The target is the sigma 54 modulation protein / S30EA ribosomal protein from Thermomonosporaceae.

Target sequence: MSHQQAPLPAIRVTVSKQVAPEDVDRAREVIIRVLAHAPDPVLSVHLTLGVLADPAVPNPAMVSVRVDLNGRPVNAHAAGPVMPHAVALTGERLRNRLEHMSRDRRARRGHHHATAFEEADR

Starting minibinder: SDRPFREVERLLESGEVEKLAPKVAALVERLKEAVEAGDRKAIRRGANLRARIIEAAEKAGYESEDLDQAITQQLLVLMQAN

In silico complex, binder last:
Amino acid sequence: MSHQQAPLPAIRVTVSKQVAPEDVDRAREVIIRVLAHAPDPVLSVHLTLGVLADPAVPNPAMVSVRVDLNGRPVNAHAAGPVMPHAVALTGERLRNRLEHMSRDRRARRGHHHATAFEEADR
Amino acid sequence: SDRPFREVERLLESGEVEKLAPKVAALVERLKEAVEAGDRKAIRRGANLRARIIEAAEKAGYESEDLDQAITQQLLVLMQAN
Repeated sequence: MSHQQAPLPAIRVTVSKQVAPEDVDRAREVIIRVLAHAPDPVLSVHLTLGVLADPAVPNPAMVSVRVDLNGRPVNAHAAGPVMPHAVALTGERLRNRLEHMSRDRRARRGHHHATAFEEADR
Repeated sequence: SDRPFREVERLLESGEVEKLAPKVAALVERLKEAVEAGDRKAIRRGANLRARIIEAAEKAGYESEDLDQAITQQLLVLMQAN
């Protein structure tokens, strides 16, 4: 059995009736591409795509992605006038969140000893 | 009533993004009511506010995790109900 790296889990997709299959495929591709460079194991991915049917709604295309990055939630969402736009923006936001989570992880792991030290000084 | 809309509008205008998270559920419920009633003005107003919340969360970045989580959950519910 291969031991090299954990494969990405299947992306669980929830879609509303108005979402074209080609947009679902495009969204999967974008998210897979972003997660290929994730700094930690990806434990789950939930992708939601919907188009709100009412013609009065601005930015009716909506995308949301929820990622469990080794126990840390990393979420991104976007709305747009058309699905390709919302998909692209969601992917960009997910990448930005992954980069920030990686930086925040290093900072948090290290060093909030000062707060505990001050409280212990009686 | 339009109270859920007004509360979100007030917070967006004041820039108090961290206080938006507890208001998102009420906004989404009011938007669902507008859709069921066919109230086009309320639909437009609620959807616009939803979009503004998303943009405000992005500008705030990862420090607004509670807002991001609230938006994600409520968007999923609304999108599936539609």

All structures here, and all judgments of whether binding rises, falls or holds, are computed rather than measured.

Binding is evaluated for p.Arg40Thr, p.Asp68Trp and p.Thr72Ile, which together are predicted to neither help nor hurt appreciably. In binder helix 4, Asp68 hydrogen-bonds to target His77 and forms a salt bridge with target Arg97, whereas Trp68, like Thr40 in helix 3, finds no lasting partner. The binder shifts, bringing its Ile72 against target His77 and its Arg44 to target Asp54, which may compensate. The starting design remains the parent.

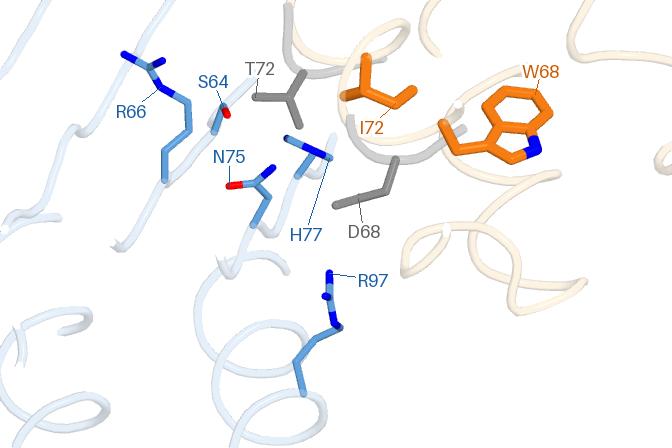
Binder p.Thr72Ile and p.Asp68Trp, with old side chains in gray and new ones in orange, near target Arg66, His77 and Arg97 in blue. The close-ups each come from a single predicted structure, whose polar contacts are dashed; the text counts only contacts that most of the models share.

With p.Glu55Asp, p.Glu58Leu and p.Asp68Ile, the binder is predicted to bind far less readily. The parent's Glu55 and Glu58, in helix 3, face target Arg93, and its Asp68 pairs with target Arg97. The variant cannot be placed reliably, perhaps because shortening or removing these acids spoils the match to this basic patch.

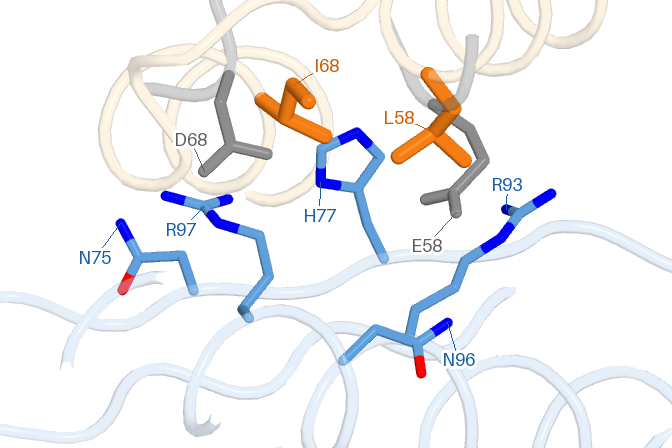
Binder p.Glu58Leu and p.Asp68Ile, overlaid on the parent's pose, near target His77, Arg93 and Arg97.

Swapped into the parent, p.Ile71Glu, p.Leu76Phe and p.Asn82Ile severely impair predicted binding. The original residues rest against target His77, Thr48 and Leu52, respectively. No dependable complex emerges; burying a charge in place of Ile71 is one plausible cost.

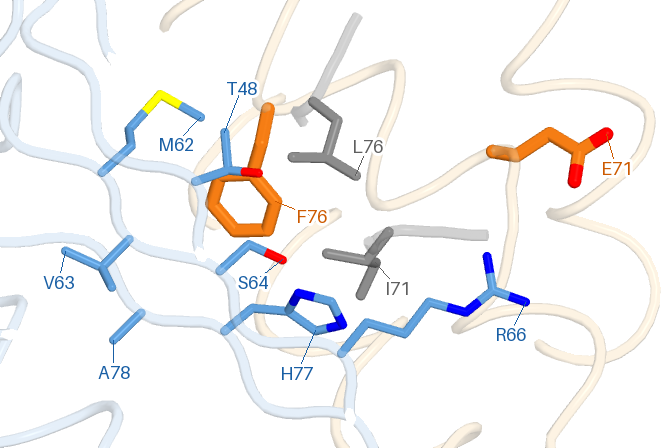
Binder p.Leu76Phe and p.Ile71Glu with target Thr48, Met62 and His77.

In complex with the target, the variant carrying p.Arg44Lys, p.Ala47Met and p.Ile71Val has much lower predicted affinity. Its binding geometry is uncertain. Methionine may crowd the spot where binder Ala47 meets target loop residues Val57 and Pro58, and the shorter valine may fall short of target His77.

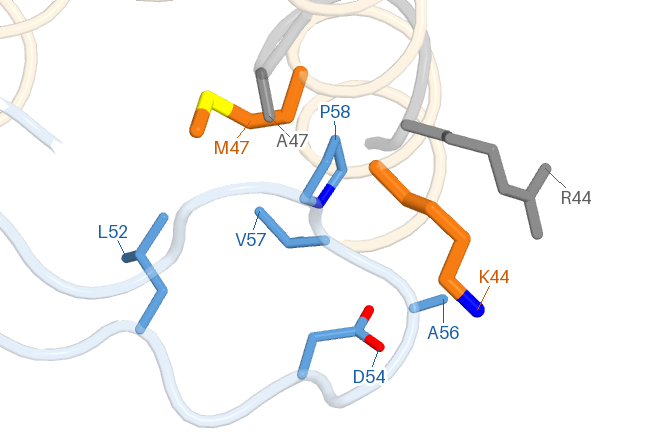
Binder p.Ala47Met and p.Arg44Lys with target Asp54, Val57 and Pro58.

Evaluated together, p.Ala51Glu, p.Glu58Gln and p.Ile71Asn badly hurt modelled binding. Glutamine removes a negative charge beside target Arg93, and asparagine makes the side chain facing target His77 polar. Either could matter, but there is no trustworthy structure to consult.

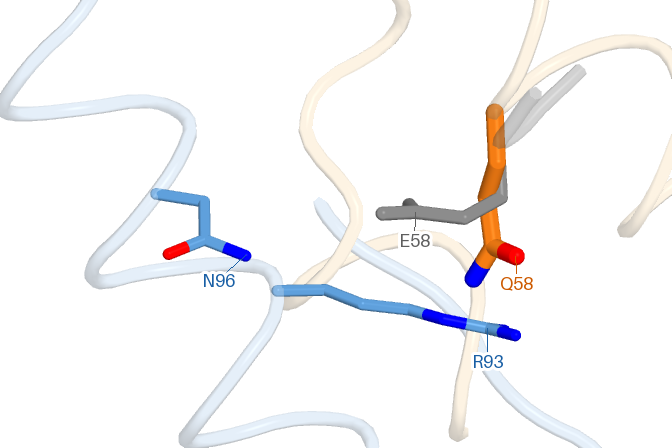
Binder p.Glu58Gln, overlaid on the parent's pose, near target Arg93 and Asn96.

Given p.Glu58Trp, p.Met79Phe and p.Gln80Phe, the binder is expected to bind much less readily. The parent's flexible Met79 lies along target strand residues Thr48, Leu49 and Gly50, while its Gln80 has no regular partner. The variant has no well-defined placement, and rigid rings may fit poorly against that strand or target Arg93.

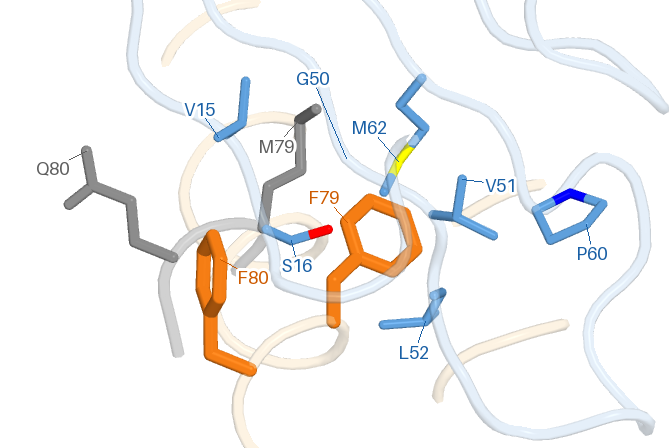
Binder p.Met79Phe and p.Gln80Phe, overlaid on the parent's pose, near target Ser16, Gly50 and Met62.

Introduced into the parent, p.Arg44Ala, p.Glu65Lys and p.Asp68Leu sharply weaken computed binding. Binder Arg44 and Glu65 only graze the target, while Asp68 makes polar bonds that leucine cannot. No reliable complex results, possibly because helix 4 becomes more positive beside the target's arginines.

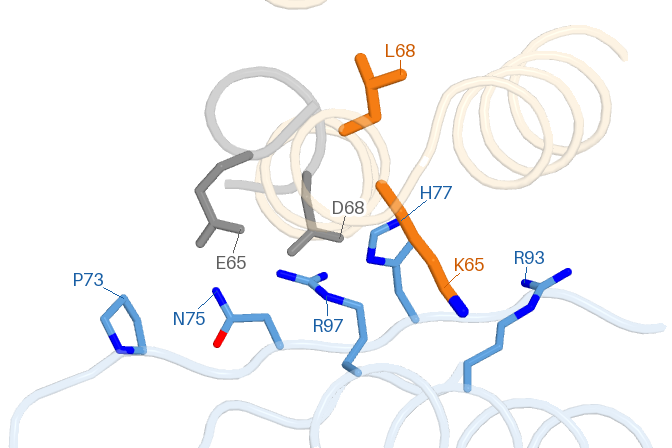
Binder p.Asp68Leu and p.Glu65Lys, overlaid on the parent's pose, near target Pro73, His77 and Arg97.

The combination of p.Arg40Val, p.Ala51Ser and p.Glu58Ile is predicted to reduce affinity greatly. Binder Arg40 and Ala51 merely brush target Ala56 and Asn59, so suspicion falls on the loss of glutamate beside target Arg93. The variant's placement is too uncertain to confirm this.

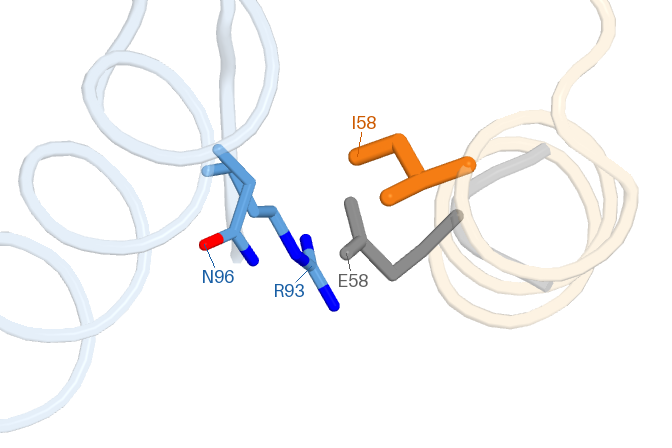
Binder p.Glu58Ile with target Arg93 and Asn96.

Binding is assessed for p.Ala51Arg, p.Glu58Phe and p.Asp68Leu, which are predicted to hurt it severely. They add a positive charge and strip acids facing target Arg93 and Arg97. Poorer charge complementarity may explain why no credible complex forms.

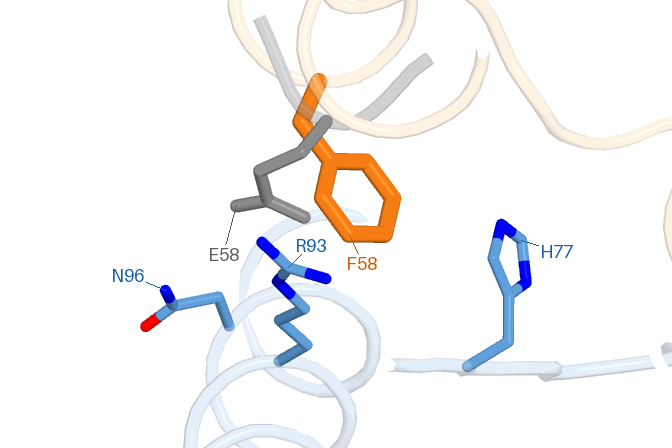
Binder p.Glu58Phe, overlaid on the parent's pose, near target His77 and Arg93.

With p.Ala51Val, p.Ala57Ile and p.Asp68Gly, the binder is predicted to bind far more readily. Val51 lightly touches target Pro58, Asn59 and Ala79, Ile57 just reaches target His77, and Gly68 gives up the aspartate's polar bonds. The binder repositions, and its Arg44 now forms a salt bridge with target Asp54 and leans on target Ala56. The gain may come from this reseating, since the mutated residues' own contacts hardly explain it. This variant becomes the parent.

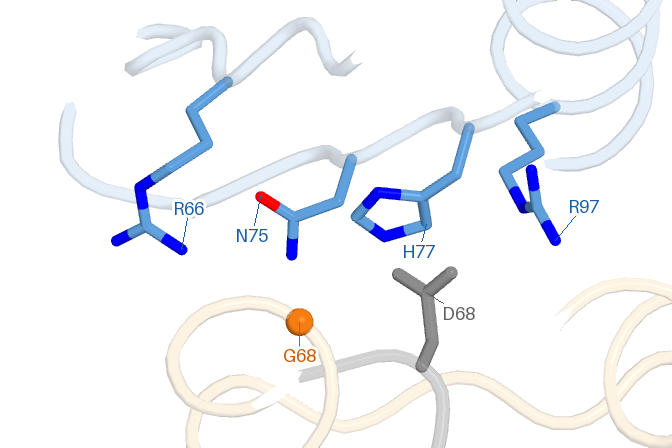
Binder p.Asp68Gly with target Asn75, His77 and Arg97.

Swapped into this parent, p.Arg50Ala, p.Glu58Lys and p.Asn82Glu greatly impair predicted binding. In the parent, Glu58 bridges to target Arg93 and Arg97, which lysine would probably repel. Binder Arg50 hydrogen-bonds to the backbone of target Asn59, and the terminal Asn82 to target Gln18 and the backbone of Val51 and Ala53. The variant has no convincing placement.

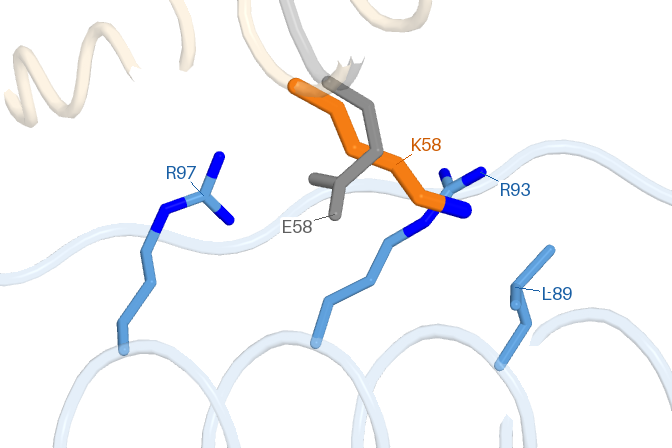
Binder p.Glu58Lys, overlaid on the parent's pose, near target Arg93 and Arg97.

In the modelled complex, p.Arg50Tyr, p.Thr72Asp and p.Leu75Met are together roughly affinity-neutral. Asp72 adds a salt bridge to target Arg66, and Met75 extends its packing to target Thr48 and Leu49. Tyr50 stays on target Met62 but lacks the bond to Asn59, and binder Glu58 loses its bridge to target Arg93. Gains and losses seem to cancel, and the parent is kept.

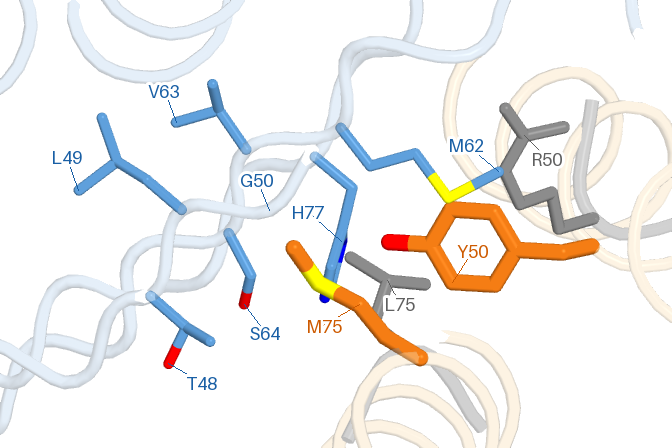
Binder p.Leu75Met and p.Arg50Tyr with target Thr48, Leu49 and Met62.

Placed in the parent, p.Leu75Val, p.Leu76Gly and p.Leu78Tyr strongly impair computed binding. Val75 still meets target Met62, and Tyr78 sits more firmly on target Leu52 and Met62 than leucine does. Gly76, however, loses target Thr14 and Thr48, and glycine at this position may also loosen helix 4.

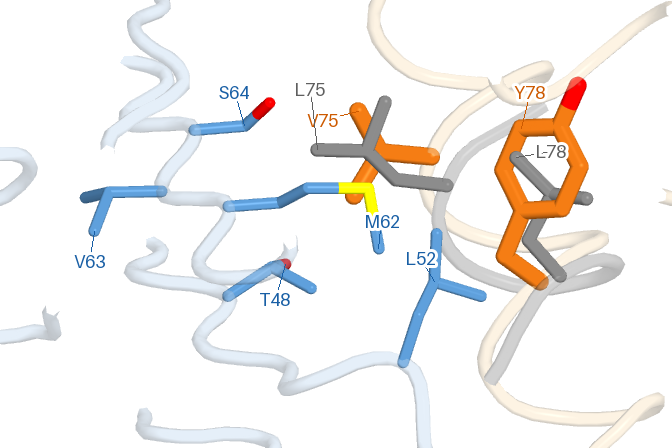
Binder p.Leu75Val and p.Leu78Tyr with target Thr48, Leu52 and Met62.

The variant with p.Arg44His, p.Asn48Glu and p.Met79Leu shows a large drop in predicted affinity. His44 lacks the salt bridge to target Asp54, and Glu48 loses a faint contact with the same loop. As the binder shifts, branched Leu79 moves toward target Val51 and Leu52, leaving much of the surface that methionine covers, including target Ser16, Thr48 and Leu49.

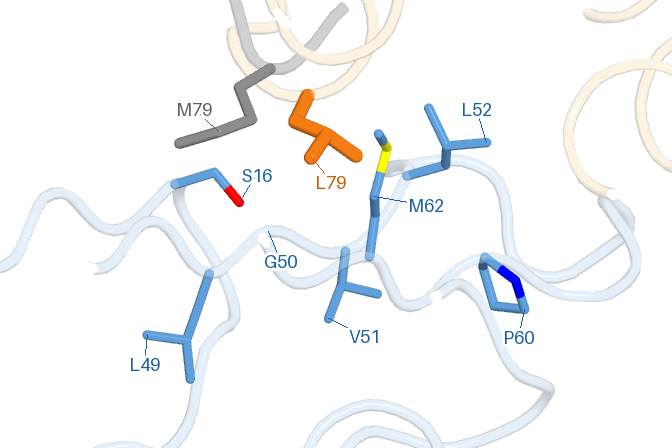
Binder p.Met79Leu with target Ser16, Gly50, Leu52 and Met62.

Evaluated as a set, p.Asn48Tyr, p.Arg50Val and p.Asn82His hurt predicted binding. Tyr48 finds no stable partner, and Val50 keeps target Met62 without bonding to Asn59. His82 makes a backbone hydrogen bond to target Gln18 but loses asparagine's bonds to the target backbone at Val51 and Ala53, which may loosen the binder's tail.

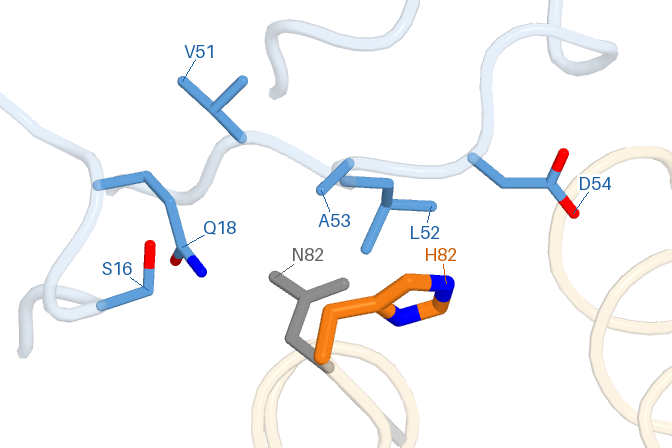
Binder p.Asn82His with target Gln18, Val51 and Ala53.

Carrying p.Arg44Lys, p.Asn48Leu and p.Glu55Phe, the binder is expected to bind far less readily. Phenylalanine cannot reproduce Glu55's salt bridge to target Arg93, and lysine may pair with target Asp54 less well than arginine. The complex is too poorly defined to check either idea.

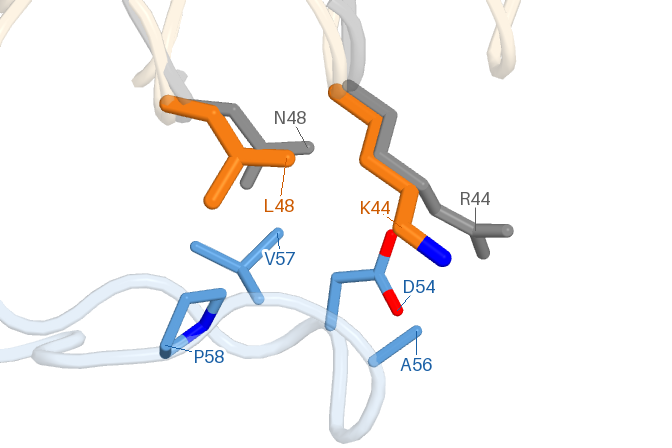
Binder p.Arg44Lys and p.Asn48Leu, overlaid on the parent's pose, near target Asp54, Ala56 and Pro58.

Substituted into the parent, p.Glu63Gln, p.Gly68Asp and p.Met79Ile severely weaken modelled binding. Asp68 bonds to target Asn75 and Arg97, but binder loop residue 63 loses its own bridge to that arginine. Ile79 retains only target Thr48 and Met62, and the shifted binder loses Ile71's packing against target His77. These losses apparently outweigh the new bonds.

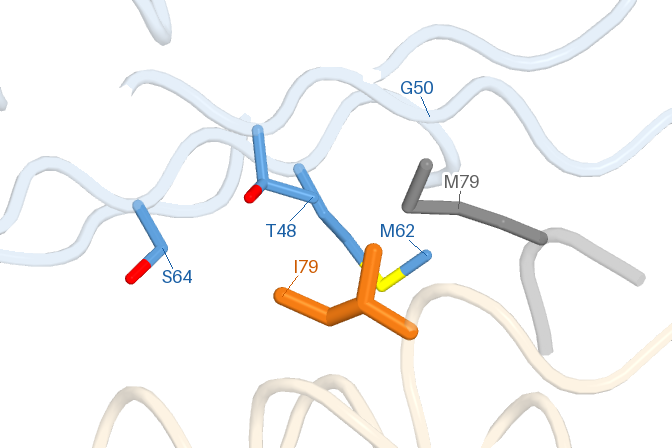
Binder p.Met79Ile, with the parent overlaid on the new pose, near target Thr48, Gly50 and Met62.

For the complex, p.Arg50Glu, p.Gly68Asp and p.Leu75Lys are together predicted to enhance affinity. Lys75 keeps leucine's contact with target Met62, stretches along Val63 and hydrogen-bonds to Ser64; its long chain and polar tip seem suited to this strand. Asp68 hydrogen-bonds to target Asn75 and His77, and binder Glu65 gains bonds to target Arg66 and Asn75. These additions appear to offset Glu50 barely reaching the target and binder Leu76 losing its packing. The mutations are kept.

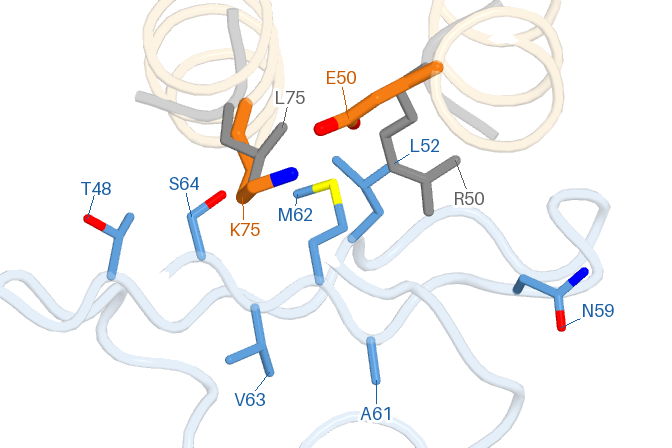
Binder p.Leu75Lys and p.Arg50Glu with target Asn59, Met62, Val63 and Ser64.

This variant is the best overall, with a confidently modelled interface and far better predicted binding than the starting design. It carries p.Arg50Glu, p.Ala51Val, p.Ala57Ile and p.Leu75Lys, with position 68 back at aspartate.

Final sequence: SDRPFREVERLLESGEVEKLAPKVAALVERLKEAVEAGDRKAIRRGANLEVRIIEAIEKAGYESEDLDQAITQQKLVLMQAN

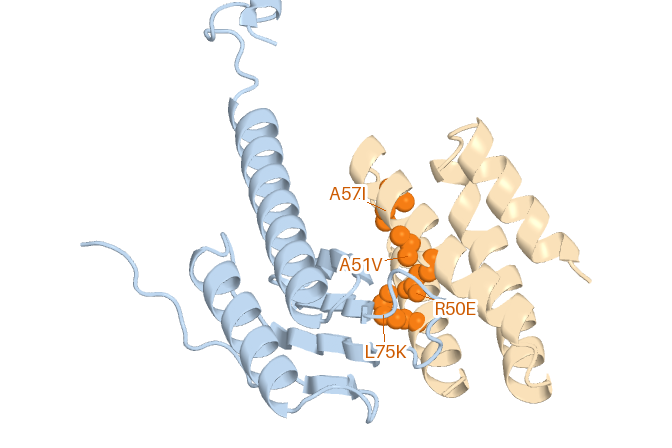
The final complex, with the target in pale blue, the binder in pale orange and side chains that differ from the start as orange spheres.

No mutation is tested alone, so preferences at single positions are inferences. The predictions favor acids facing the target's arginines: binder Glu55, Glu58 and Glu63 at target Arg93 and Arg97, and binder Glu65 at target Arg66. At the target's Asp54 loop, they favor binder Arg44 for the salt bridge and a small Ala47. Aliphatic binder Ile54 and Ile71 cover target His77, with Val51 and Ile57 nearby. Along the target's strands, the predictions favor a long, polar-tipped Lys75 and an unbranched Met79 in the binder, followed by Asn82 to bond with the target backbone.

Binder positions 50, 68 and 72 accept quite different side chains in some combinations. The predictions argue against replacing binder Arg44, Glu55, Glu58, Ile71, Met79 or Asn82, since every variant that does so fares worse than its parent.